# Shaping a nanobody against ribosomal protein bL12

Target, bacterial large ribosomal subunit protein bL12: MADLKKFAEELVNLTVKEVNELAKILKEEYGIEPAAAAVAVAAPAAADAAPAAAEKTSFDVILKNAGGQKLQIVKLVKDLTGLGLKEAKAVVDAAPGPVKEGVSKEEAENIKKTLEESGAEVELK

Starting nanobody: QVQLVESGGGSVQPGESLRLSCQASGRLSDFSAMAWYRQAPGKQRELVARISRYGYTYYGDSAWGRFTISRDNTRNTVYLQMTSLNVEDTAVYYCNGERYVSPDSLDLIEYWGRGTQVTVSS

The two are predicted to dock like this:
């Protein structure tokens, strides 16, 4: 069995200086570009996300405003989430608010583009 | 004259897997969404999974993490892959399809198959 517990203990004991050097090595050797906040684990609360830490890999798609084609936006939200009609309408009526949470960058951008093409105002967070 | 025909049901032991199929008589693209529902004895029919015409999925609480819905538009077939089955998954599983009444309406017409029995017992 790999000794993952020992490895984890070594990681949490790194100094800020050592963490910065590790981040540089990751960037230079593996092409990974973490944000300092994500690497430093200075974020509140749920800092123990997967090792994909430095660059944001999970996005929330926020519907800011349905625009002038609300009926079409309800249909699109249903199509883009798999929700039932009642639930999709509730999401649109609750704008501003999330349409979908915890999706990849590529998926979030596709959803945003599709909604914006029908006149909605959308933000990724 | 839309018909949905389920198949692949049967009896399995706990921990085993089963794949359900739903064959549509029309094009899957004519539906805004396809879904699997189930009804256990003495319980209300509940959503298991839904897949939109764009391929986005939603799972009910009982299916999350264990079941996968998928679609094959060239075969006009929707699948439900069920893994880690337990006795509480025993139910009749129904295929469902939805269409909008018109482009200018949010009203839906729903189509249902006859159901296929899944029994999980040791």
């Amino acid at each position: 069995m790999a000794d993952l517990k020992k490895f984890a203990e070594e990681l949490v004991n790194l100094t800020v200086k050592e963490v910065n050097e590790l981040a540089k090595i990751l960037k230079e050797e593996y092409g990974i570009e973490p944000a300092a906040a994500a690497v430093a684990v200075a974020a509140p609360a749920a800092a123990d996300a997967a090792p994909a830490a430095a660059e944001k890999t999970s996005f929330d798609v926020i519907l800011k405003n349905a625009g002038g084609q609300k009926l079409q936006i309800v249909k699109l939200v249903k199509d883009l989430t798999g929700l039932g009609l009642k639930e999709a309408k509730a999401v649109v009526d609750a704008a501003p608010g999330p349409v979908k949470e915890g999706v990849s960058k590529e998926e979030a951008e596709n959803i945003k583009k599709t909604l914006e093409e029908s006149g909605a105002e959308v933000e990724l967070k | 004259q839309v018909q949905l025909v389920e198949s692949g049901g049967g009896s399995v032991q706990p921990g085993e897997s089963l794949r359900l199929s739903c064959q549509a008589s029309g094009r899957l693209s004519d539906f805004s969404a396809m879904a699997w529902y189930r009804q256990a004895p003495g319980k209300q029919r509940e959503l298991v999974a839904r897949i939109s015409r764009y391929g986005y999925t939603y799972y009910g609480d009982s299916a999350w993490g264990r079941f996968t819905i998928s679609r094959d538009n060239t075969r006009n077939t929707v699948y439900l892959q069920m893994t880690s089955l337990n006795v509480e998954d025993t139910a009749v599983y129904y295929c469902n399809g939805e269409r909008y009444v018109s482009p200018d309406s949010l009203d839906l017409i729903e189509y249902w198959g006859r159901g296929t029995q899944v029994t999980v017992s040791s």

The site comprises the target's helical residues L71, V74, K75, K78, D79, L80, T81, L85 and K89, a loop from G82 to G84, and K100 on a strand. The binder's CDR2 lies against D79 through L83, while CDR3 covers L71, V74, K75, K78 and L85. Numbering is sequential along each chain and follows no antibody scheme.

All structures and binding outcomes here are computed, not measured. Each variant is built on the running best and compared with it, beginning with the starting nanobody.

## CDR2 and the target's loop

Problem: Is the R50S variant predicted to be the better binder?

Solution: No, it is predicted to be far worse. The binder's R50 hydrogen-bonds to the backbone of target G82 and rests against L83. Serine is probably too short to do either, and the variant has no reliable pose.

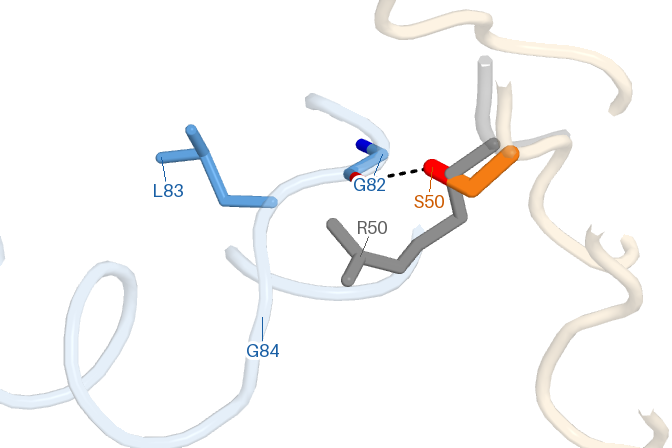
R50S beside target G82, L83 and G84, with the old side chain gray, the new one orange and target residues blue. The close-ups each come from a single predicted structure, whose polar contacts are dashed; the text follows the consensus of the predictions, so the two can differ.

Problem: Would you keep R50W/Y56T/S102Q or drop it?

Solution: Drop it; predicted binding suffers badly, and the complex cannot be modelled with confidence. Besides R50, it replaces Y56, which lies against target L80, T81 and E107, and S102, which grazes target K75. Losing arginine may be explanation enough, though the effects cannot be separated.

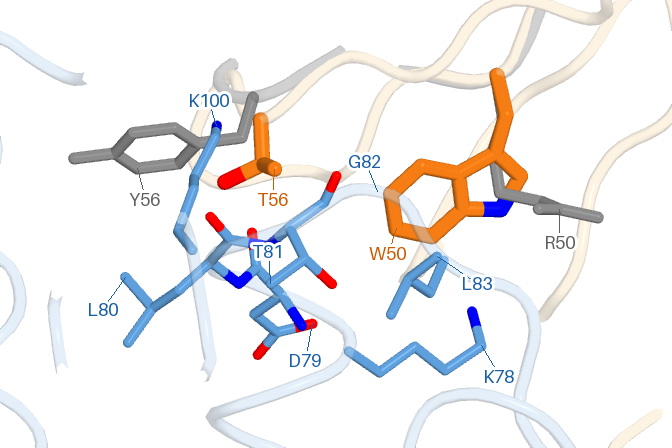
R50W and Y56T laid onto the earlier pose, near target K78 through L83 and K100.

Problem: Should you prioritize making R50H/Y54M/L108Y?

Solution: No; expected binding falls sharply, with no trustworthy pose. Histidine lacks arginine's reach, but the variant also alters Y54, which touches target D79 and L80, and L108, which touches target L85.

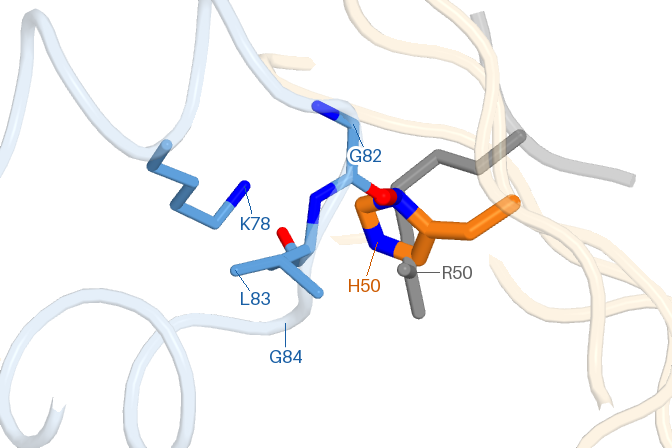
R50H near target K78, G82, L83 and G84.

## Both loops along the target's helix

Problem: What is the binding outcome of S102D?

Solution: No meaningful shift is predicted. Like serine, aspartate only brushes target K75, so its negative charge apparently finds no useful partner. The running best stays.

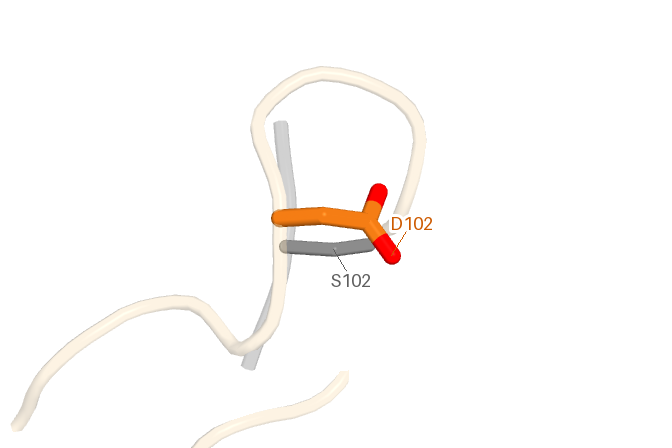
S102D, with no target residue close enough to draw.

Problem: True or false: Y100R/L106M and the running best are predicted to bind about equally.

Solution: False; the variant is predicted to be far worse, and its placement is uncertain. The binder's Y100 lies against target K75, and L106 fills a nonpolar patch formed by target L71, V74, L85 and the stem of K75. Arginine may be repelled by the lysines, or flexible methionine may fill the patch less well.

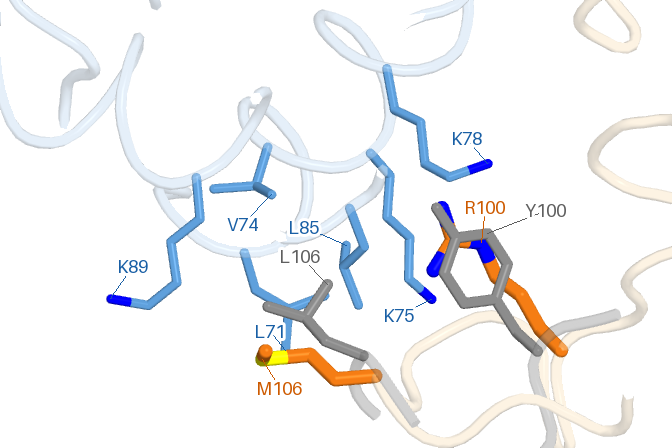
Y100R and L106M laid onto the earlier pose, near target L71, V74, K75, K78, L85 and K89.

Problem: Is R50H/Y56I predicted to be the better binder?

Solution: No, far worse, again without a dependable pose. The anchor to target G82 and the ring against L80 and T81 are both replaced. Since changing R50 alone has a similar effect, this says little about isoleucine at 56.

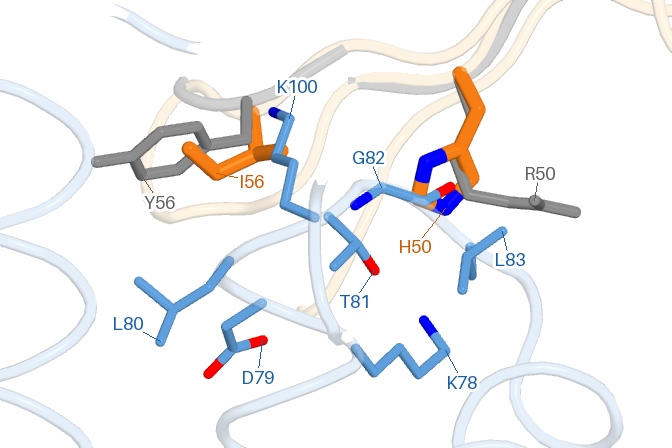
R50H and Y56I laid onto the earlier pose, near target K78 through L83 and K100.

Problem: Would you keep Y54D/D104E or drop it?

Solution: Drop it; modelled binding suffers. The binder's D54 loses the tyrosine's contacts with target D79 and L80, while E104 only skims L71. Binder S52 also loses its hydrogen bond to the D79 backbone, and R53 its salt bridge to D79. New contacts from binder Y56 and Y58 apparently do not compensate. Repulsion between D54 and target D79 is a plausible cause, though untested alone.

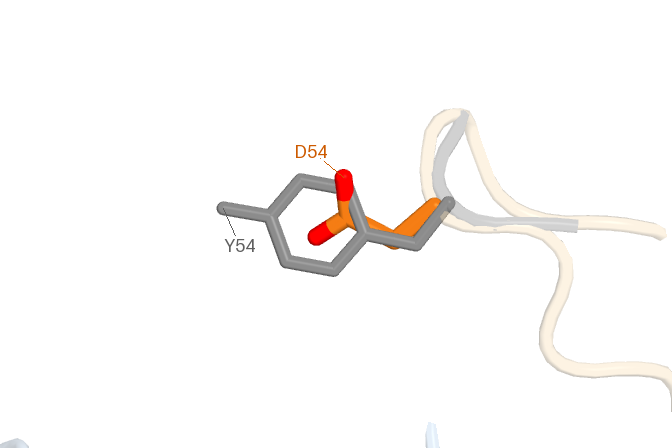
Y54D with the old binder laid onto the new pose, and no target residue close enough to draw.

Problem: Should you prioritize making Y100W?

Solution: Yes; predicted binding rises, and this becomes the running best. Tyrosine touches only target K75, whereas tryptophan spans K75, K78 and L85. Its larger ring probably suits the long hydrocarbon stems of the lysines. The backbone of binder S102 also gains a hydrogen bond to K75, and the improvement comes despite binder R50 now sitting near the like charge of K78.

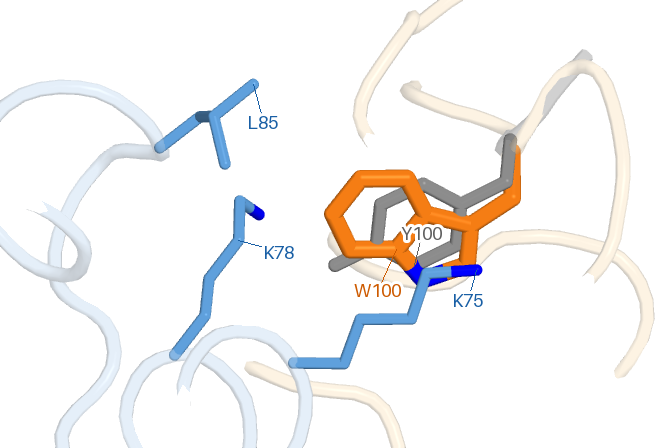
Y100W beside target K75, K78 and L85.

Problem: What is the binding outcome of Y58F/P103L/L108F?

Solution: A predicted reduction, so the running best stays. The binder's F58 still covers target G82 and L83, L103 keeps the backbone hydrogen bond to K75, and F108 still meets L85. Binder Y54 slips off target L80, but these contacts do not clearly explain the decline.

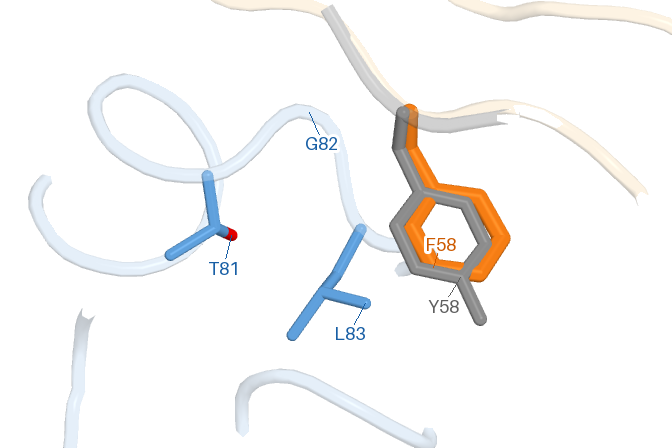
Y58F beside target T81, G82 and L83.

Problem: True or false: Y54S/L106I and the running best are predicted to bind about equally.

Solution: False; the variant is predicted to bind better and is carried forward with W100. At binder position 54, ring packing gives way to hydrogen bonds with target D79. Binder S52 and the backbone of R53 also gain bonds to D79, although R53's salt bridge is lost. I106 touches the same target residues as the leucine it replaces: L71, V74, K75, L85 and K89. The new network around D79 looks the likelier benefit, but neither replacement is isolated.

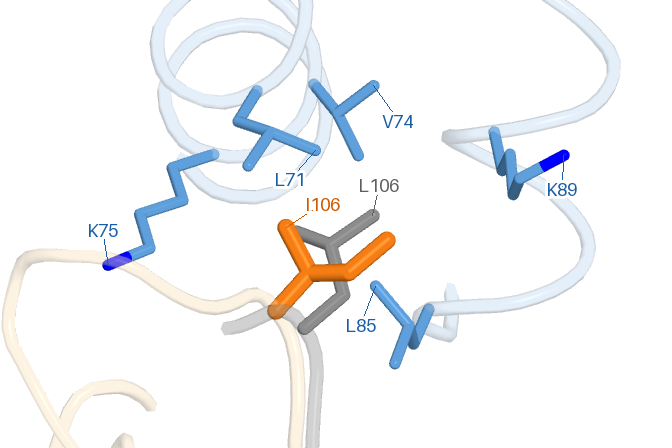
L106I among target L71, V74, K75, L85 and K89.

## CDR1 and the surrounding contacts

Problem: Is S32H predicted to be the better binder?

Solution: No, it is predicted to be far worse. The binder's S32, in CDR1, sits at the fringe of target K78 and D79, whereas histidine presses against K78. The added contact may crowd this lysine, which also meets binder E98 and W100.

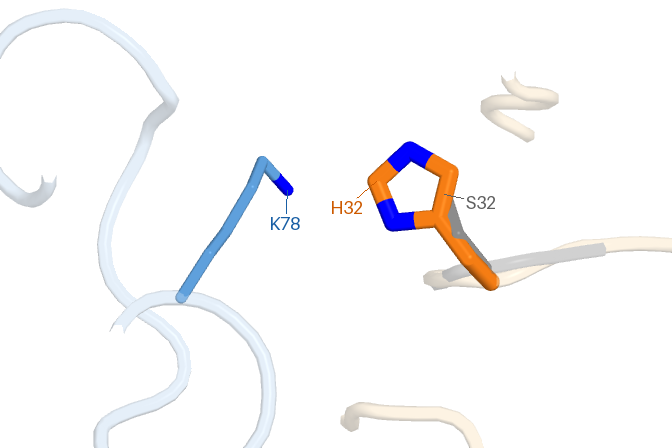
S32H beside target K78.

Problem: Would you keep R50F/P103S or drop it?

Solution: Drop it; predicted binding suffers greatly, and no convincing pose emerges. Phenylalanine removes a positive charge near target K78 but cannot donate arginine's hydrogen bond to G82. Serine may also loosen CDR3 where the backbone of P103 bonds to target K75.

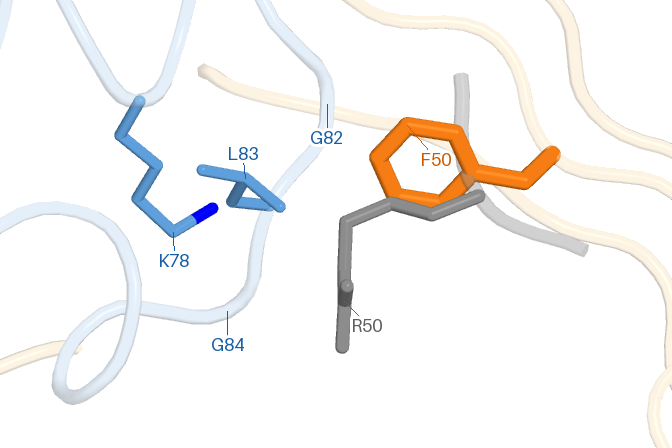
R50F near target K78, G82, L83 and G84.

Problem: Should you prioritize making S32A/Y56V/E110Y?

Solution: Yes; expected binding rises, and all three replacements join the running best. The binder's A32 stays small and just grazes target D79. V56 packs against target L80 and T81, where tyrosine reaches L80 and K100, and binder S54 gains a hydrogen bond to the D79 backbone. Binder position 110 has no stable contact before or after. Compact valine may let CDR2 settle more snugly, but the credit cannot be divided.

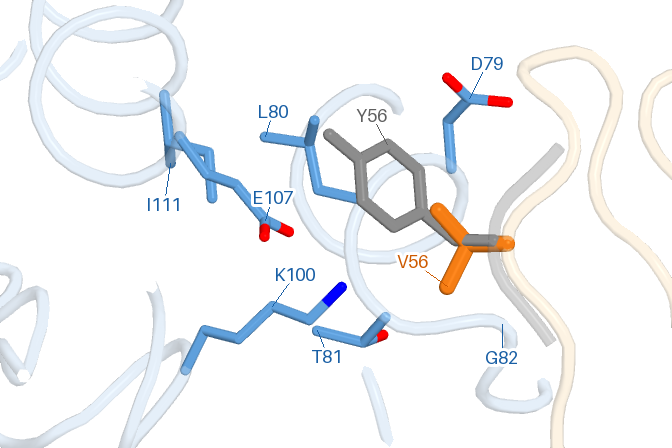
Y56V near target D79, L80, T81, G82 and K100.

Problem: What is the binding outcome of Y58E/I106F?

Solution: A large predicted reduction. The binder's E58 keeps contact with target L83 but loses G82. F106 retains only target L71 and V74, giving up K75, L85 and K89. A rigid ring probably fits this patch poorly, and glutamate cannot cover the loop as tyrosine does; either could contribute.

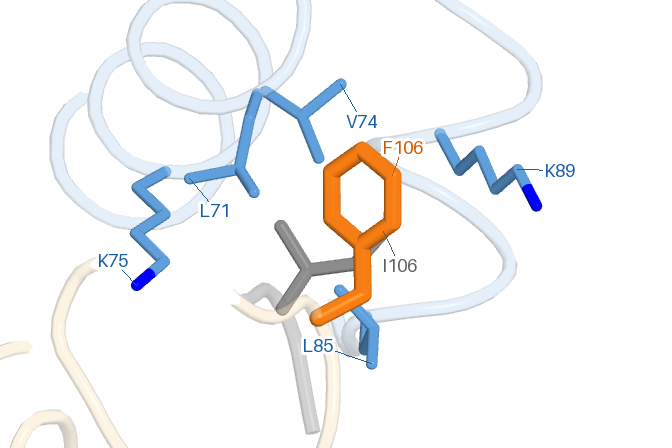
I106F near target L71, V74, K75, L85 and K89.

Problem: True or false: E98T/D104Y/I106F and the running best are predicted to bind about equally.

Solution: False; the variant is predicted to be far worse and has no reliable pose. Threonine cannot form binder E98's salt bridge with target K78, and phenylalanine again replaces I106. Binder D104 has only glancing contact with target L71 and K75, so the tyrosine's role is unclear.

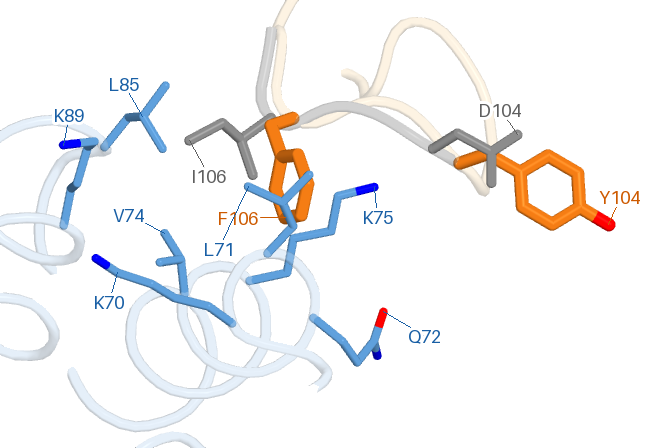
D104Y and I106F laid onto the earlier pose, near target L71, V74, K75, L85 and K89.

Problem: Is S52V predicted to be the better binder?

Solution: No, it is predicted to be worse. The binder's S52 hydrogen-bonds to both the backbone and the side chain of target D79. Valine touches D79 and G82 but has no hydroxyl, and the extra packing apparently cannot repay the lost bonds.

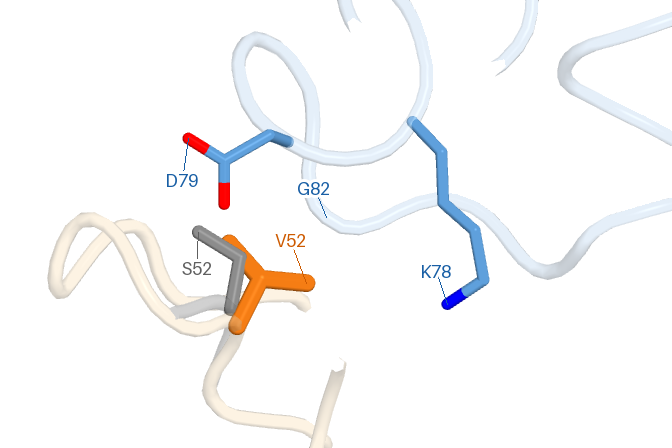
S52V beside target K78, D79 and G82.

## What this target wants

The best design carries S32A/Y54S/Y56V/Y100W/L106I/E110Y. It has a confidently modelled interface and is predicted to bind far better than the starting nanobody.

Final sequence: QVQLVESGGGSVQPGESLRLSCQASGRLSDFAAMAWYRQAPGKQRELVARISRSGVTYYGDSAWGRFTISRDNTRNTVYLQMTSLNVEDTAVYYCNGERWVSPDSIDLIYYWGRGTQVTVSS

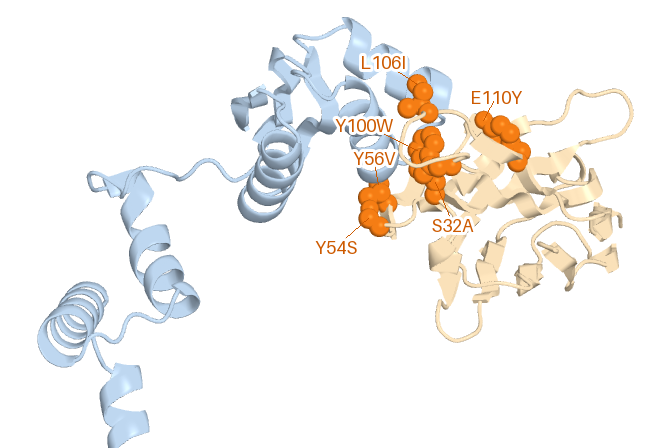
The final complex, with the target pale blue, the binder pale orange and side chains that differ from the start as orange spheres.

In CDR2, the predictions favor arginine at 50 to reach the backbone of target G82; every variant lacking it loses a reliable pose. They favor small hydrogen-bonding side chains at 52 and 54 around target D79. The best design also places valine at 56 against target L80 and T81, and tyrosine at 58 over the loop.

In CDR3, they favor tryptophan at 100 across target K75, K78 and L85, and a branched aliphatic side chain at 106 in the nonpolar patch. The best design retains E98's salt bridge to target K78, backbone hydrogen bonds from 102, 103 and 105 to target K75, and L108 against target L85.

Single replacements argue against bulk at binder position 32 and against losing the hydroxyl at 52. With less certainty, since they occur only in combinations, the predictions also disfavor an acid at 54 or 58, arginine at 100, and phenylalanine at 106.